# A nanobody on the helices and strand of a bacterial monooxygenase

The surface covered by this nanobody had two parts, a helical face and a neighbouring strand. Both belonged to the target, an antibiotic biosynthesis monooxygenase from Exiguobacterium. All structures were computer models, and every effect on binding was predicted from them rather than measured.

Target sequence: MIQLIARIKAHPGQAEQLAHVIEGVILPSRAESGCLTYQAHRAKNDTHVFYFYEQWRDQKAFDDHVASAHYQTYRTDSANLVSDRSLTFLQDVSK

Starting nanobody: EVQLVESGGGLVKPGGSLRLSCAASGFISSISAMAWFRQAPGKEREFVSAIRTSSDTYYADSVKGRFTISRDNAKNSLYLQMNSLRAEDTAVYYCAASLFSSDLIYLPGDYDYWGQGTLVTVSS

This is the structural model for those sequences.
């Protein structure tokens, strides 16, 4: 299982536009057969910061997501809106 | 998962040289570009240099002619040769990698993975 948090920060003045672009990638990503969890959230104390919480069946499922048309469209549409991006891969604390 | 680990930072006198290294590990076959960024205290991260899988290289104007980016695909390592160092080059240097193939390489938002950074101090 592949588990990650993505942190995405908008340029000043671009947060609502970025929110709109992010909204468009959620349902197509959840529809992928390898998707176990796909959630997008906005930070309460900084409205320019968004978090994705994602779980994928395996590395192939994650690679298929990155190669997908909806992911590619999301990256293209958000490219000029995002000032900072990072991915953090996770493991369960209790395992 | 991709992990990036920088090394080679340190203290150097003006006019000196350092070579930074970034070892990439994990599932790296989908990386489309790698880059160096730097951050001085109280400033935002700024672009230093990038290299694409095509081996095309890019440099910030402030480092052209002094810094050279290179990659060793066999070792999955990125390098930054820094020559003629100046006090204004003092910063934490970060290695970055992108999963997305794009013409956009100059901003932190264009990159997905980040190293923890290595400190370069240029001081008399």
């Amino acid at each position: 299982m592949i588990q990650l948090i993505a942190r995405i920060k908008a340029h000043p003045g671009q947060a609502e536009q970025l929110a709109h672009v992010i909204e468009g990638v959620i349902l197509p990503s959840r529809a992928e057969s390898g998707c176990l969890t796909y959630q997008a959230h906005r930070a309460k104390n900084d409205t320019h910061v968004f978090y994705f919480y994602e779980q994928w069946r395996d590395q192939k499922a994650f690679d298929d997501h990155v190669a997908s048309a909806h992911y590619q469209t999301y990256r293209t549409d958000s490219a000029n809106l995002v000032s900072d991006r990072s991915l953090t891969f996770l493991q369960d604390v209790s395992k | 998962e991709v992990q990036l680990v920088e090394s080679g930072g340190g203290l150097v006198k003006p006019g000196g040289s350092l070579r930074l290294s970034c070892a990439a590990s994990g599932f790296i076959s989908s990386i489309s570009a790698m880059a160096w960024f730097r951050q001085a205290p109280g400033k935002e991260r700024e672009f230093v240099s990038a290299i694409r899988t095509s081996s095309d290289t890019y440099y910030a104007d402030s480092v052209k002619g002094r810094f050279t980016i290179s990659r060793d695909n066999a070792k999955n390592s990125l390098y930054l040769q820094m020559n003629s160092l100046r006090a204004e080059d003092t910063a934490v240097y970060y290695c970055a990698a992108s999963l997305f193939s794009s013409d956009l390489i100059y901003l932190p938002g264009d990159y997905d993975y980040w190293g923890q950074g290595t400190l370069v101090t240029v001081s008399s």

Numbering ran sequentially along each chain, without an antibody scheme. On the helical face, binder F27 in the CDR1 loop lay against target Q59 and D63. From the CDR3 loop, L99 met target F62, F100 met target Q72 and R75, and L104 met target A79.

Along the strand, the backbone of binder G109 hydrogen-bonded to target S83 and R85, and binder Y113 covered target L87 and F89. Binder D112 joined the two parts, pairing its backbone with that of target L87 while forming a salt bridge to target R75.

Each mutant was compared with the parent sequence, meaning the best design up to that point.

## CDR3 and the helical face

Against the target, F27T+F100D+G109Y was predicted to perform far worse than the parent sequence. It removed two aromatic rings from the helices and put a bulky one where glycine had approached the strand. The mutant could not be placed reliably, so its contacts were unknown, and no single substitution could be blamed.

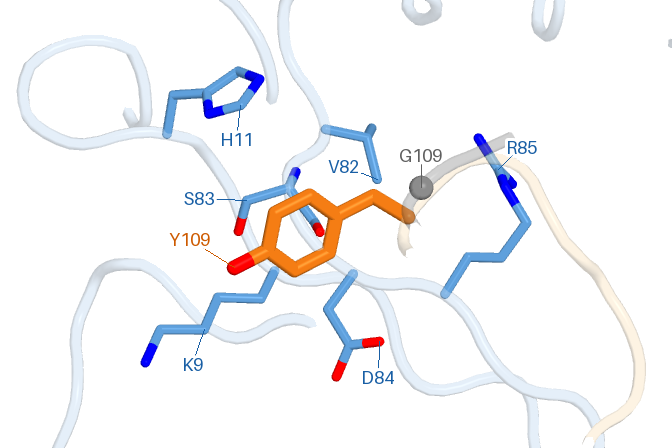
G109Y is laid onto the parent pose near target S83, D84 and R85, with the old side chain gray, the new one orange and target residues blue. In every panel, a dashed line is a polar contact in that particular model; the text goes by what most predictions agree on, which may be fewer bonds.

For L99Y, the computed result was a loss of binding relative to the parent sequence. Leucine had made a nonpolar contact with target F62, whereas tyrosine gave no dependable pose. The larger, more rigid side chain may have been hard to accommodate in this version of the interface.

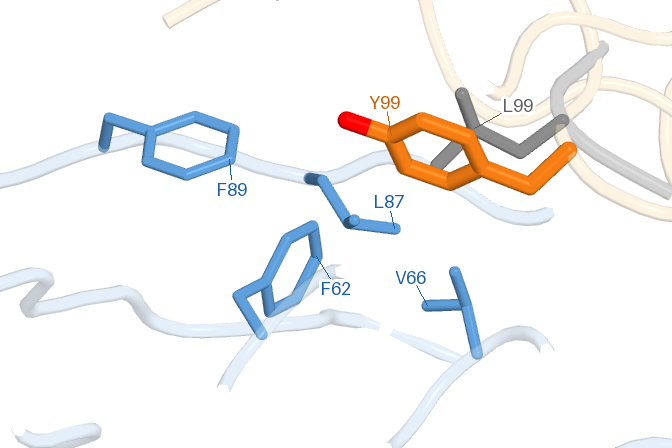
L99Y is shown with target F62, V66, L87 and F89.

In the L104G mutant, the modelled bond with the target was far weaker than in the parent sequence. Glycine removed the side chain that had covered target A79, and the binder's position became uncertain. Lost nonpolar contact and a more flexible CDR3 were both plausible causes.

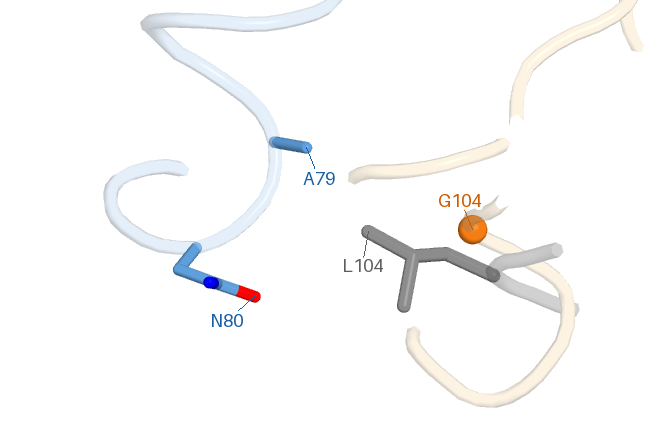
L104G is shown beside target A79 and N80.

Under F100V, the interface was expected to become stronger. Valine kept the contact with target R75 and exchanged target Q72 for Y71, while binder L107 settled against target A79 and N80. The compact, branched side chain probably let the loop sit better along the helix. This mutant became the parent sequence.

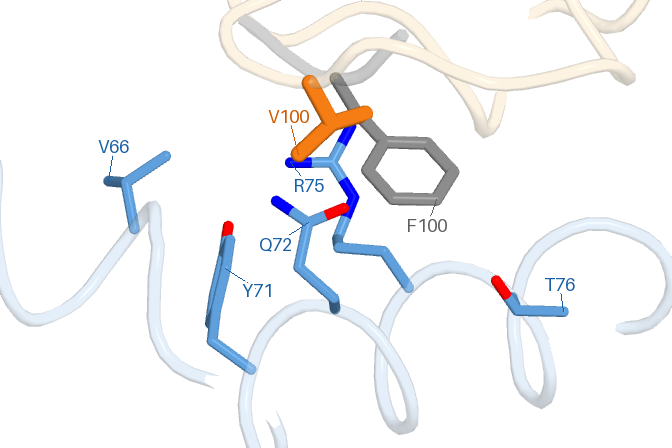
F100V is shown among target Y71, Q72 and R75.

## Between the helices and the strand

The predicted effect of F27Q+L99M+D112M on binding was a large reduction. In the parent sequence, F27 touched target Q59, L99 lay on target F62 and V66, and D112 paired with target R75. No trustworthy pose emerged for the mutant. Methionine could not supply the salt bridge, although that loss was not separated from the other changes.

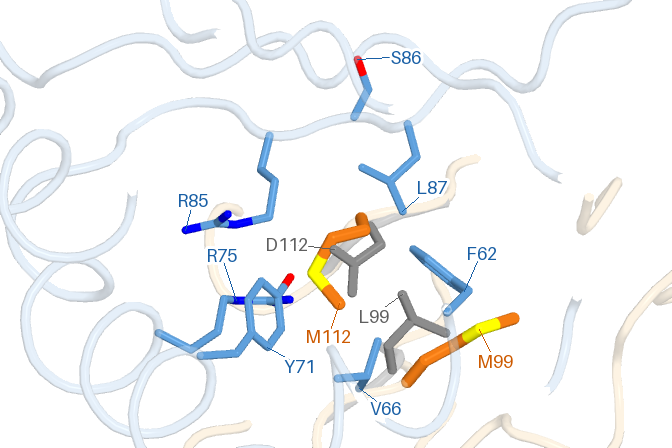
D112M and L99M are overlaid on the parent pose near target F62, V66, R75 and L87.

The computed affinity of L99R+P108W+D110L decreased sharply. A charge replaced the leucine facing nonpolar target F62 and V66, and a large ring replaced the proline grazing target S83. Binder D110, whose backbone bonded to target R75, became hydrophobic. Any of these could have mattered, and the mutant's contacts were unresolved.

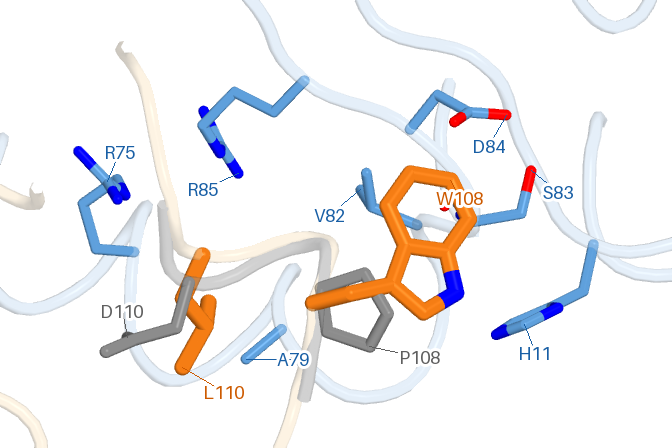
D110L and P108W are overlaid on the parent pose near target R75, S83 and R85.

G109D was predicted to perform far worse than the parent sequence. The glycine backbone had hydrogen-bonded to target R85, and with aspartate no reliable arrangement was found. An acid near an arginine might have looked attractive, but the position probably depended on glycine's small size or backbone freedom.

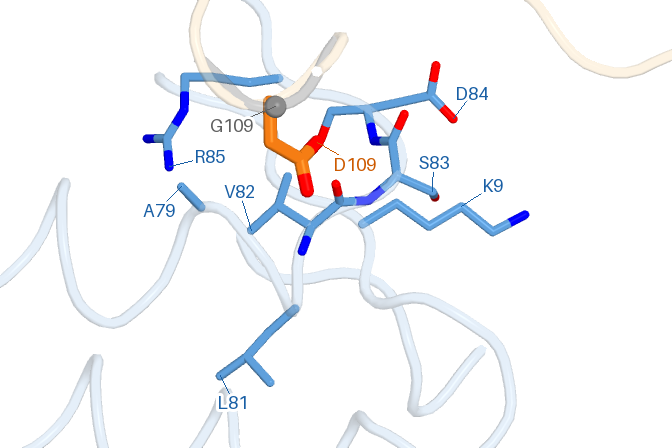
G109D is laid onto the parent pose near target V82, S83, D84 and R85.

For P108A, the computed result was rough parity with the parent sequence, which was retained. Alanine, like proline, only brushed target S83. The proline ring therefore seemed to contribute little, either by contact or by stiffening the loop.

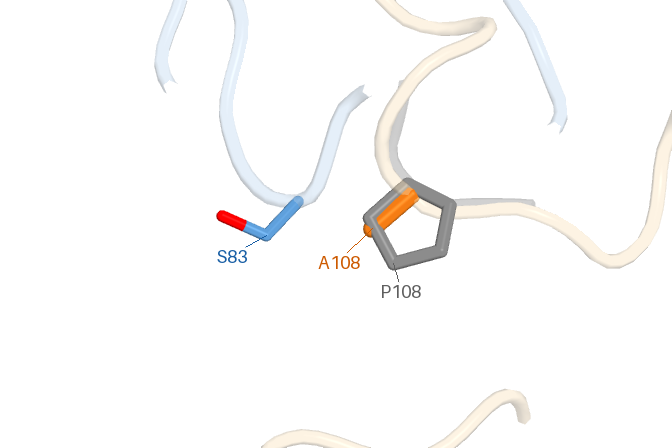
P108A is shown beside target S83.

In F27Y+G109Y+Y111F, the modelled bond with the target was much weaker. Two substitutions were conservative, adding a hydroxyl near target Q59 and removing one from a residue that skimmed target R75 and R85. The mutant's geometry was uncertain. Given the G109D result, losing the glycine was the likeliest cause, though this mutant did not isolate it.

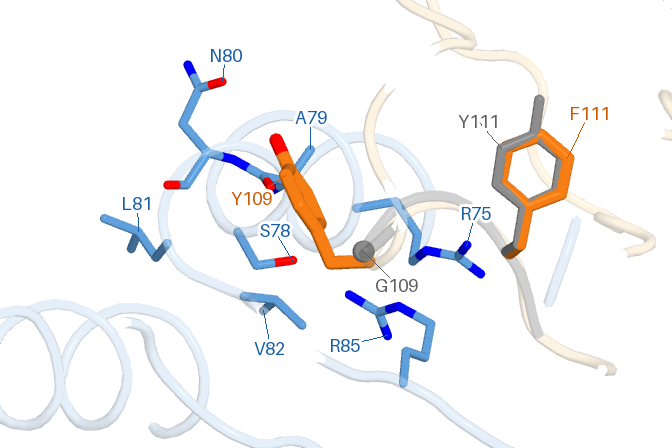
G109Y and Y111F are overlaid on the parent pose near target R75, A79 and R85.

Under L107E, the interface was expected to be about as strong as before. Glutamate gave up leucine's contacts with target A79 and N80 and only just reached target H11. Binder L99 also lost target F62, and binder D110 lost its bond to target R75. In return, binder G109 gained a backbone bond to target S83 and binder D112 a salt bridge to target R85. The changes apparently balanced, and the substitution was not kept.

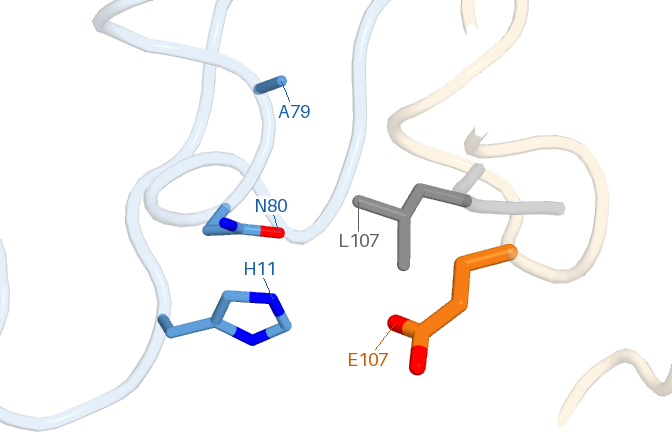
L107E is shown with target H11, A79 and N80.

## Around target R75

The predicted effect of V100A was a large reduction in binding. Valine had rested on target Y71 and R75, while the alanine mutant had no well-defined pose. A lone methyl group was probably too small to fill that space.

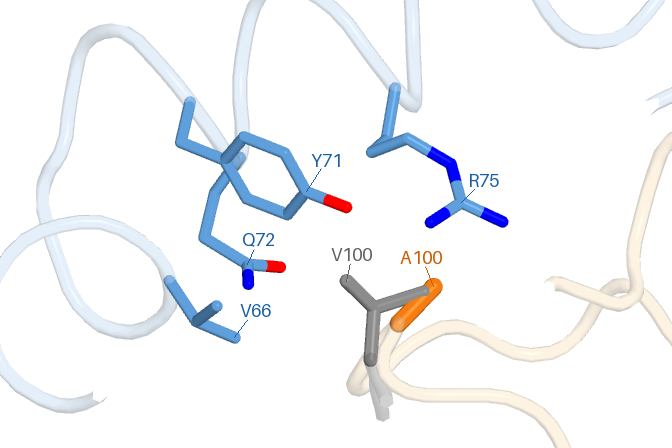
V100A is shown near target Y71, Q72 and R75.

The computed affinity of D112E also decreased greatly. Aspartate had combined a salt bridge to target R75 with a backbone bond and close contact to target L87, and the mutant could not be positioned with confidence. Since the charge was unchanged, the extra methylene presumably upset the spacing needed to hold both partners.

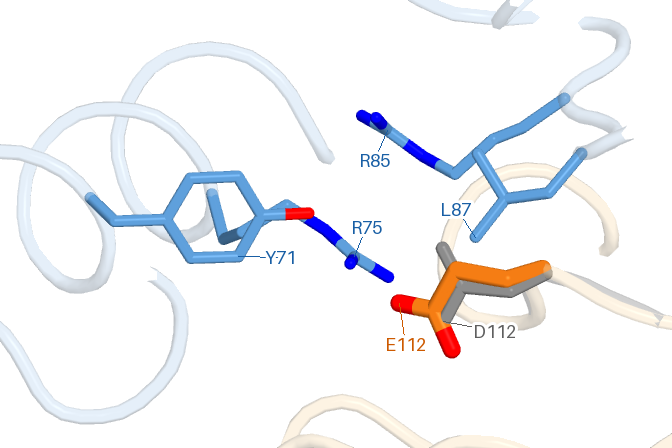
D112E is laid onto the parent pose near target R75, R85 and L87.

V100L was predicted to perform worse than the parent sequence. Leucine still touched target R75 but lost target Y71. The backbone bond of binder G109 moved from target R85 to R75, and binder D112 gained a salt bridge to target R85. With phenylalanine, leucine and alanine all behind valine, the site appeared to select for size and shape more than for hydrophobicity alone.

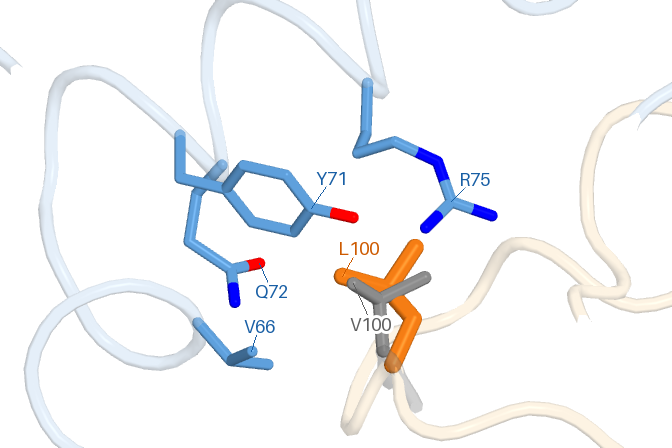
V100L is shown among target V66, Y71, Q72 and R75.

For D110N, the computed result was a gain in binding. Asparagine kept the backbone hydrogen bond to target R75, and binder L99 picked up a contact with target L87. Removing a charge that formed no salt bridge may have made burial easier, but the local contacts did not explain the gain. D110N joined F100V in the parent sequence.

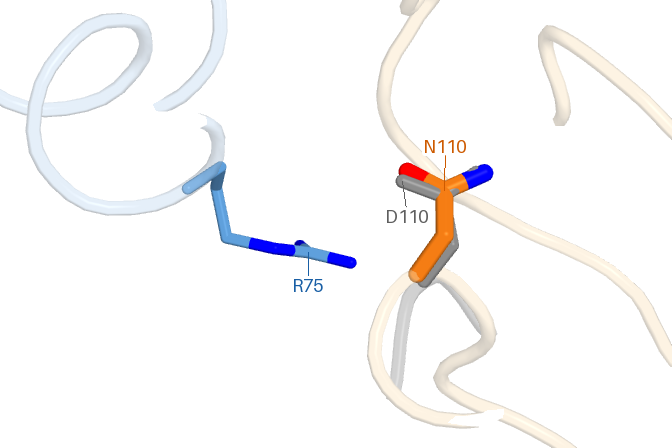
D110N is shown beside target R75.

## CDR1 and CDR3 across the site

In I28T+I105V+Y106R, the modelled bond with the target was stronger than in the parent sequence. None of the old residues had held a steady contact, nor did the new V105 and R106. Binder T28, however, hydrogen-bonded to target Q59, and its neighbour S29 gained bonds to target Q59 and D63. Meanwhile binder L99 left target L87, and binder L104 left target A79. The pairing of CDR1 hydroxyls with an amide and a carboxylate was a plausible source of the gain, although no substitution was tested alone. All three were carried forward.

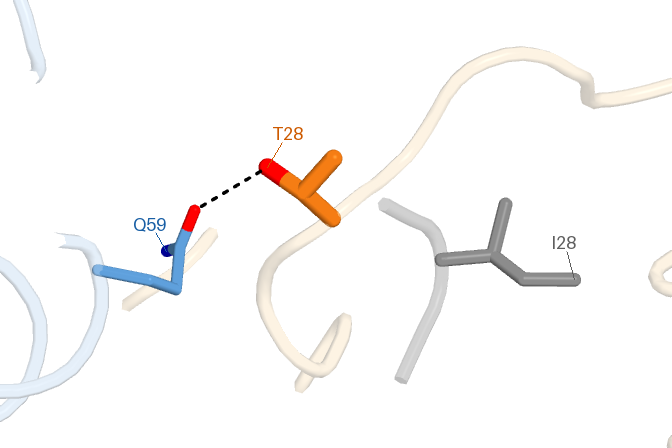
I28T is shown beside target Q59, with the old binder laid onto the new pose.

Under G109R, the interface was expected to become far weaker. Glycine had still been bonding through its backbone to target R85, and arginine left the complex poorly defined. Both an acid and a base had now fared badly here, which suggested a limit of space or backbone shape rather than charge.

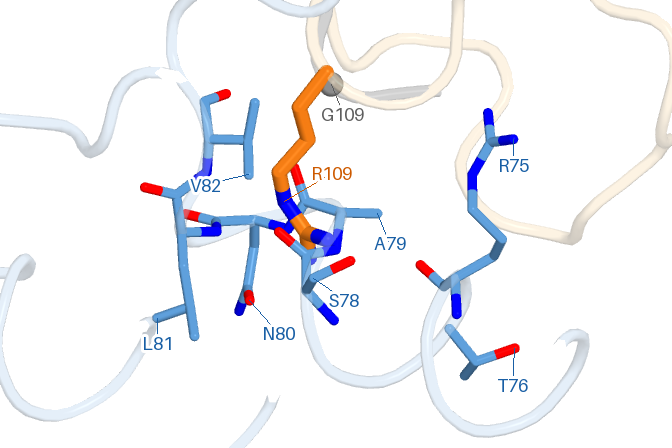
G109R is laid onto the parent pose near target R75, A79 and V82.

The predicted effect of N110Y+Y111Q+D112W was a large reduction in binding. These neighbours had met target R75 through a backbone bond, a glancing contact and a salt bridge, respectively. No credible pose showed what replaced those contacts. Tryptophan removed the acid, and two new rings may have crowded the arginine.

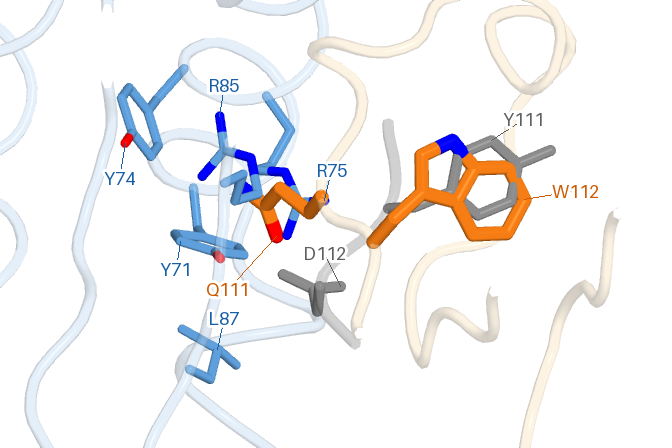
D112W and Y111Q are overlaid on the parent pose near target Y71, R75, R85 and L87.

The computed affinity of S98V+L104T+D112M decreased steeply. Binder S98 had lightly touched target R75, and binder L104 had by then been resting on target T76. The new contacts could not be established. Losing the D112 salt bridge was again a reasonable suspect, as was shortening L104 to a polar residue.

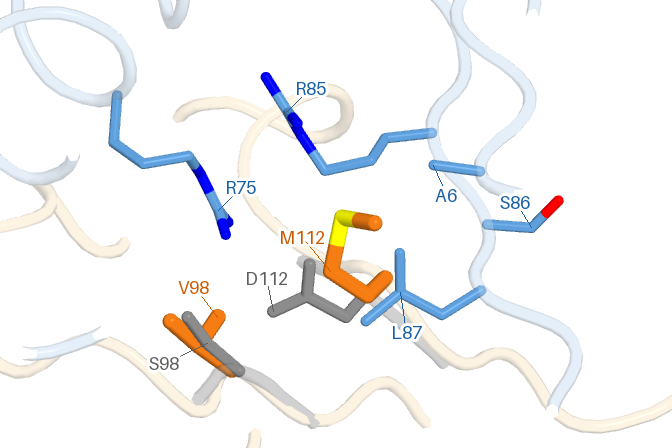
D112M and S98V are overlaid on the parent pose near target R75, R85 and L87.

F27S+L99Y+Y111I was predicted to perform better than the parent sequence, and all three substitutions were kept. Binder F27 no longer had a steady contact, whereas serine touched target Q59 and hydrogen-bonded to it. Binder Y99 covered target F62 and V66 as leucine had, adding a backbone bond to target Q72. Binder I111 grazed only target R85, where tyrosine had also skimmed R75.

The pose shifted as well. Binder S30 bonded to target D63, binder L104 returned to target A79, and binder N110 bonded to that alanine's backbone. Binder T28 and S29 lost their bonds to target Q59, and framework R45 lost one to target S83. L99Y alone had been unfavorable in the starting nanobody, so the altered sequence and pose may have made room for the ring. Its own contribution remained unknown.

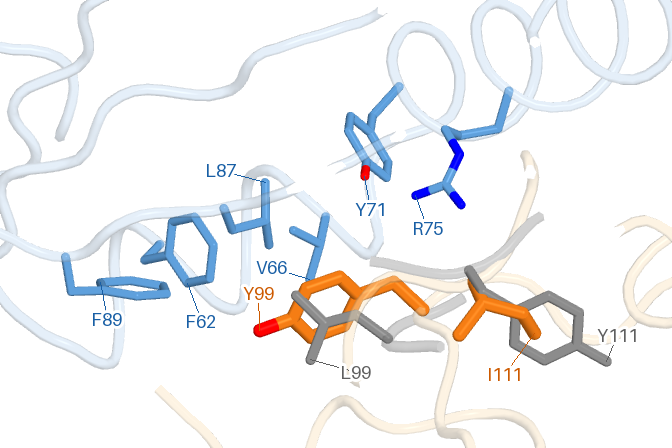
L99Y and Y111I are shown with target F62, V66, R75 and L87.

## The whole interface

The best design carried F27S+I28T+L99Y+F100V+I105V+Y106R+D110N+Y111I. It was predicted to bind far better than the starting nanobody, and its interface was modelled with confidence.

Final nanobody: EVQLVESGGGLVKPGGSLRLSCAASGSTSSISAMAWFRQAPGKEREFVSAIRTSSDTYYADSVKGRFTISRDNAKNSLYLQMNSLRAEDTAVYYCAASYVSSDLVRLPGNIDYWGQGTLVTVSS

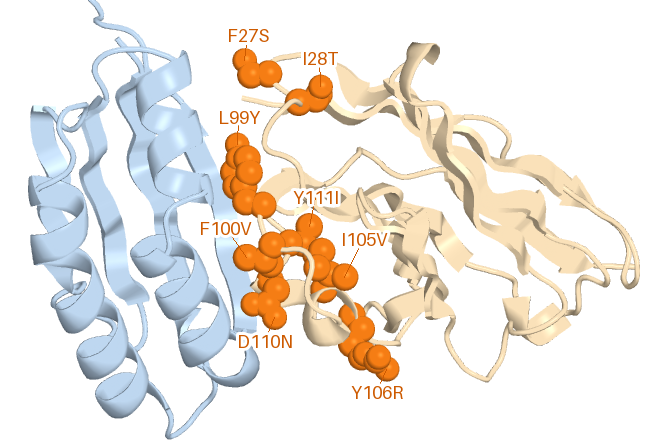
The whole final complex is shown with the target pale blue, the binder pale orange and the side chains that differ from the start as orange spheres.

Along the target's strand, the predictions favored glycine at binder position 109, offering its backbone to target R85, and aspartate at 112, spanning target R75 and L87. Binder Y113 covered target L87 and F89 but was never varied.

On the helical face, they favored valine at binder position 100 against target R75, leucine at 104 near target A79, and neutral asparagine over aspartate at 110. Target F62 and V66 accepted leucine or, depending on context, tyrosine at binder position 99. Small hydroxyl-bearing CDR1 residues appeared to suit target Q59 and D63, though that evidence came only from combined substitutions.

Binder positions 107 and 108 tolerated glutamate and alanine, respectively. The changes to avoid, as far as the predictions went, were adding a side chain at 109, removing the one at 104, moving away from valine's size at 100, and replacing aspartate at 112, even with glutamate.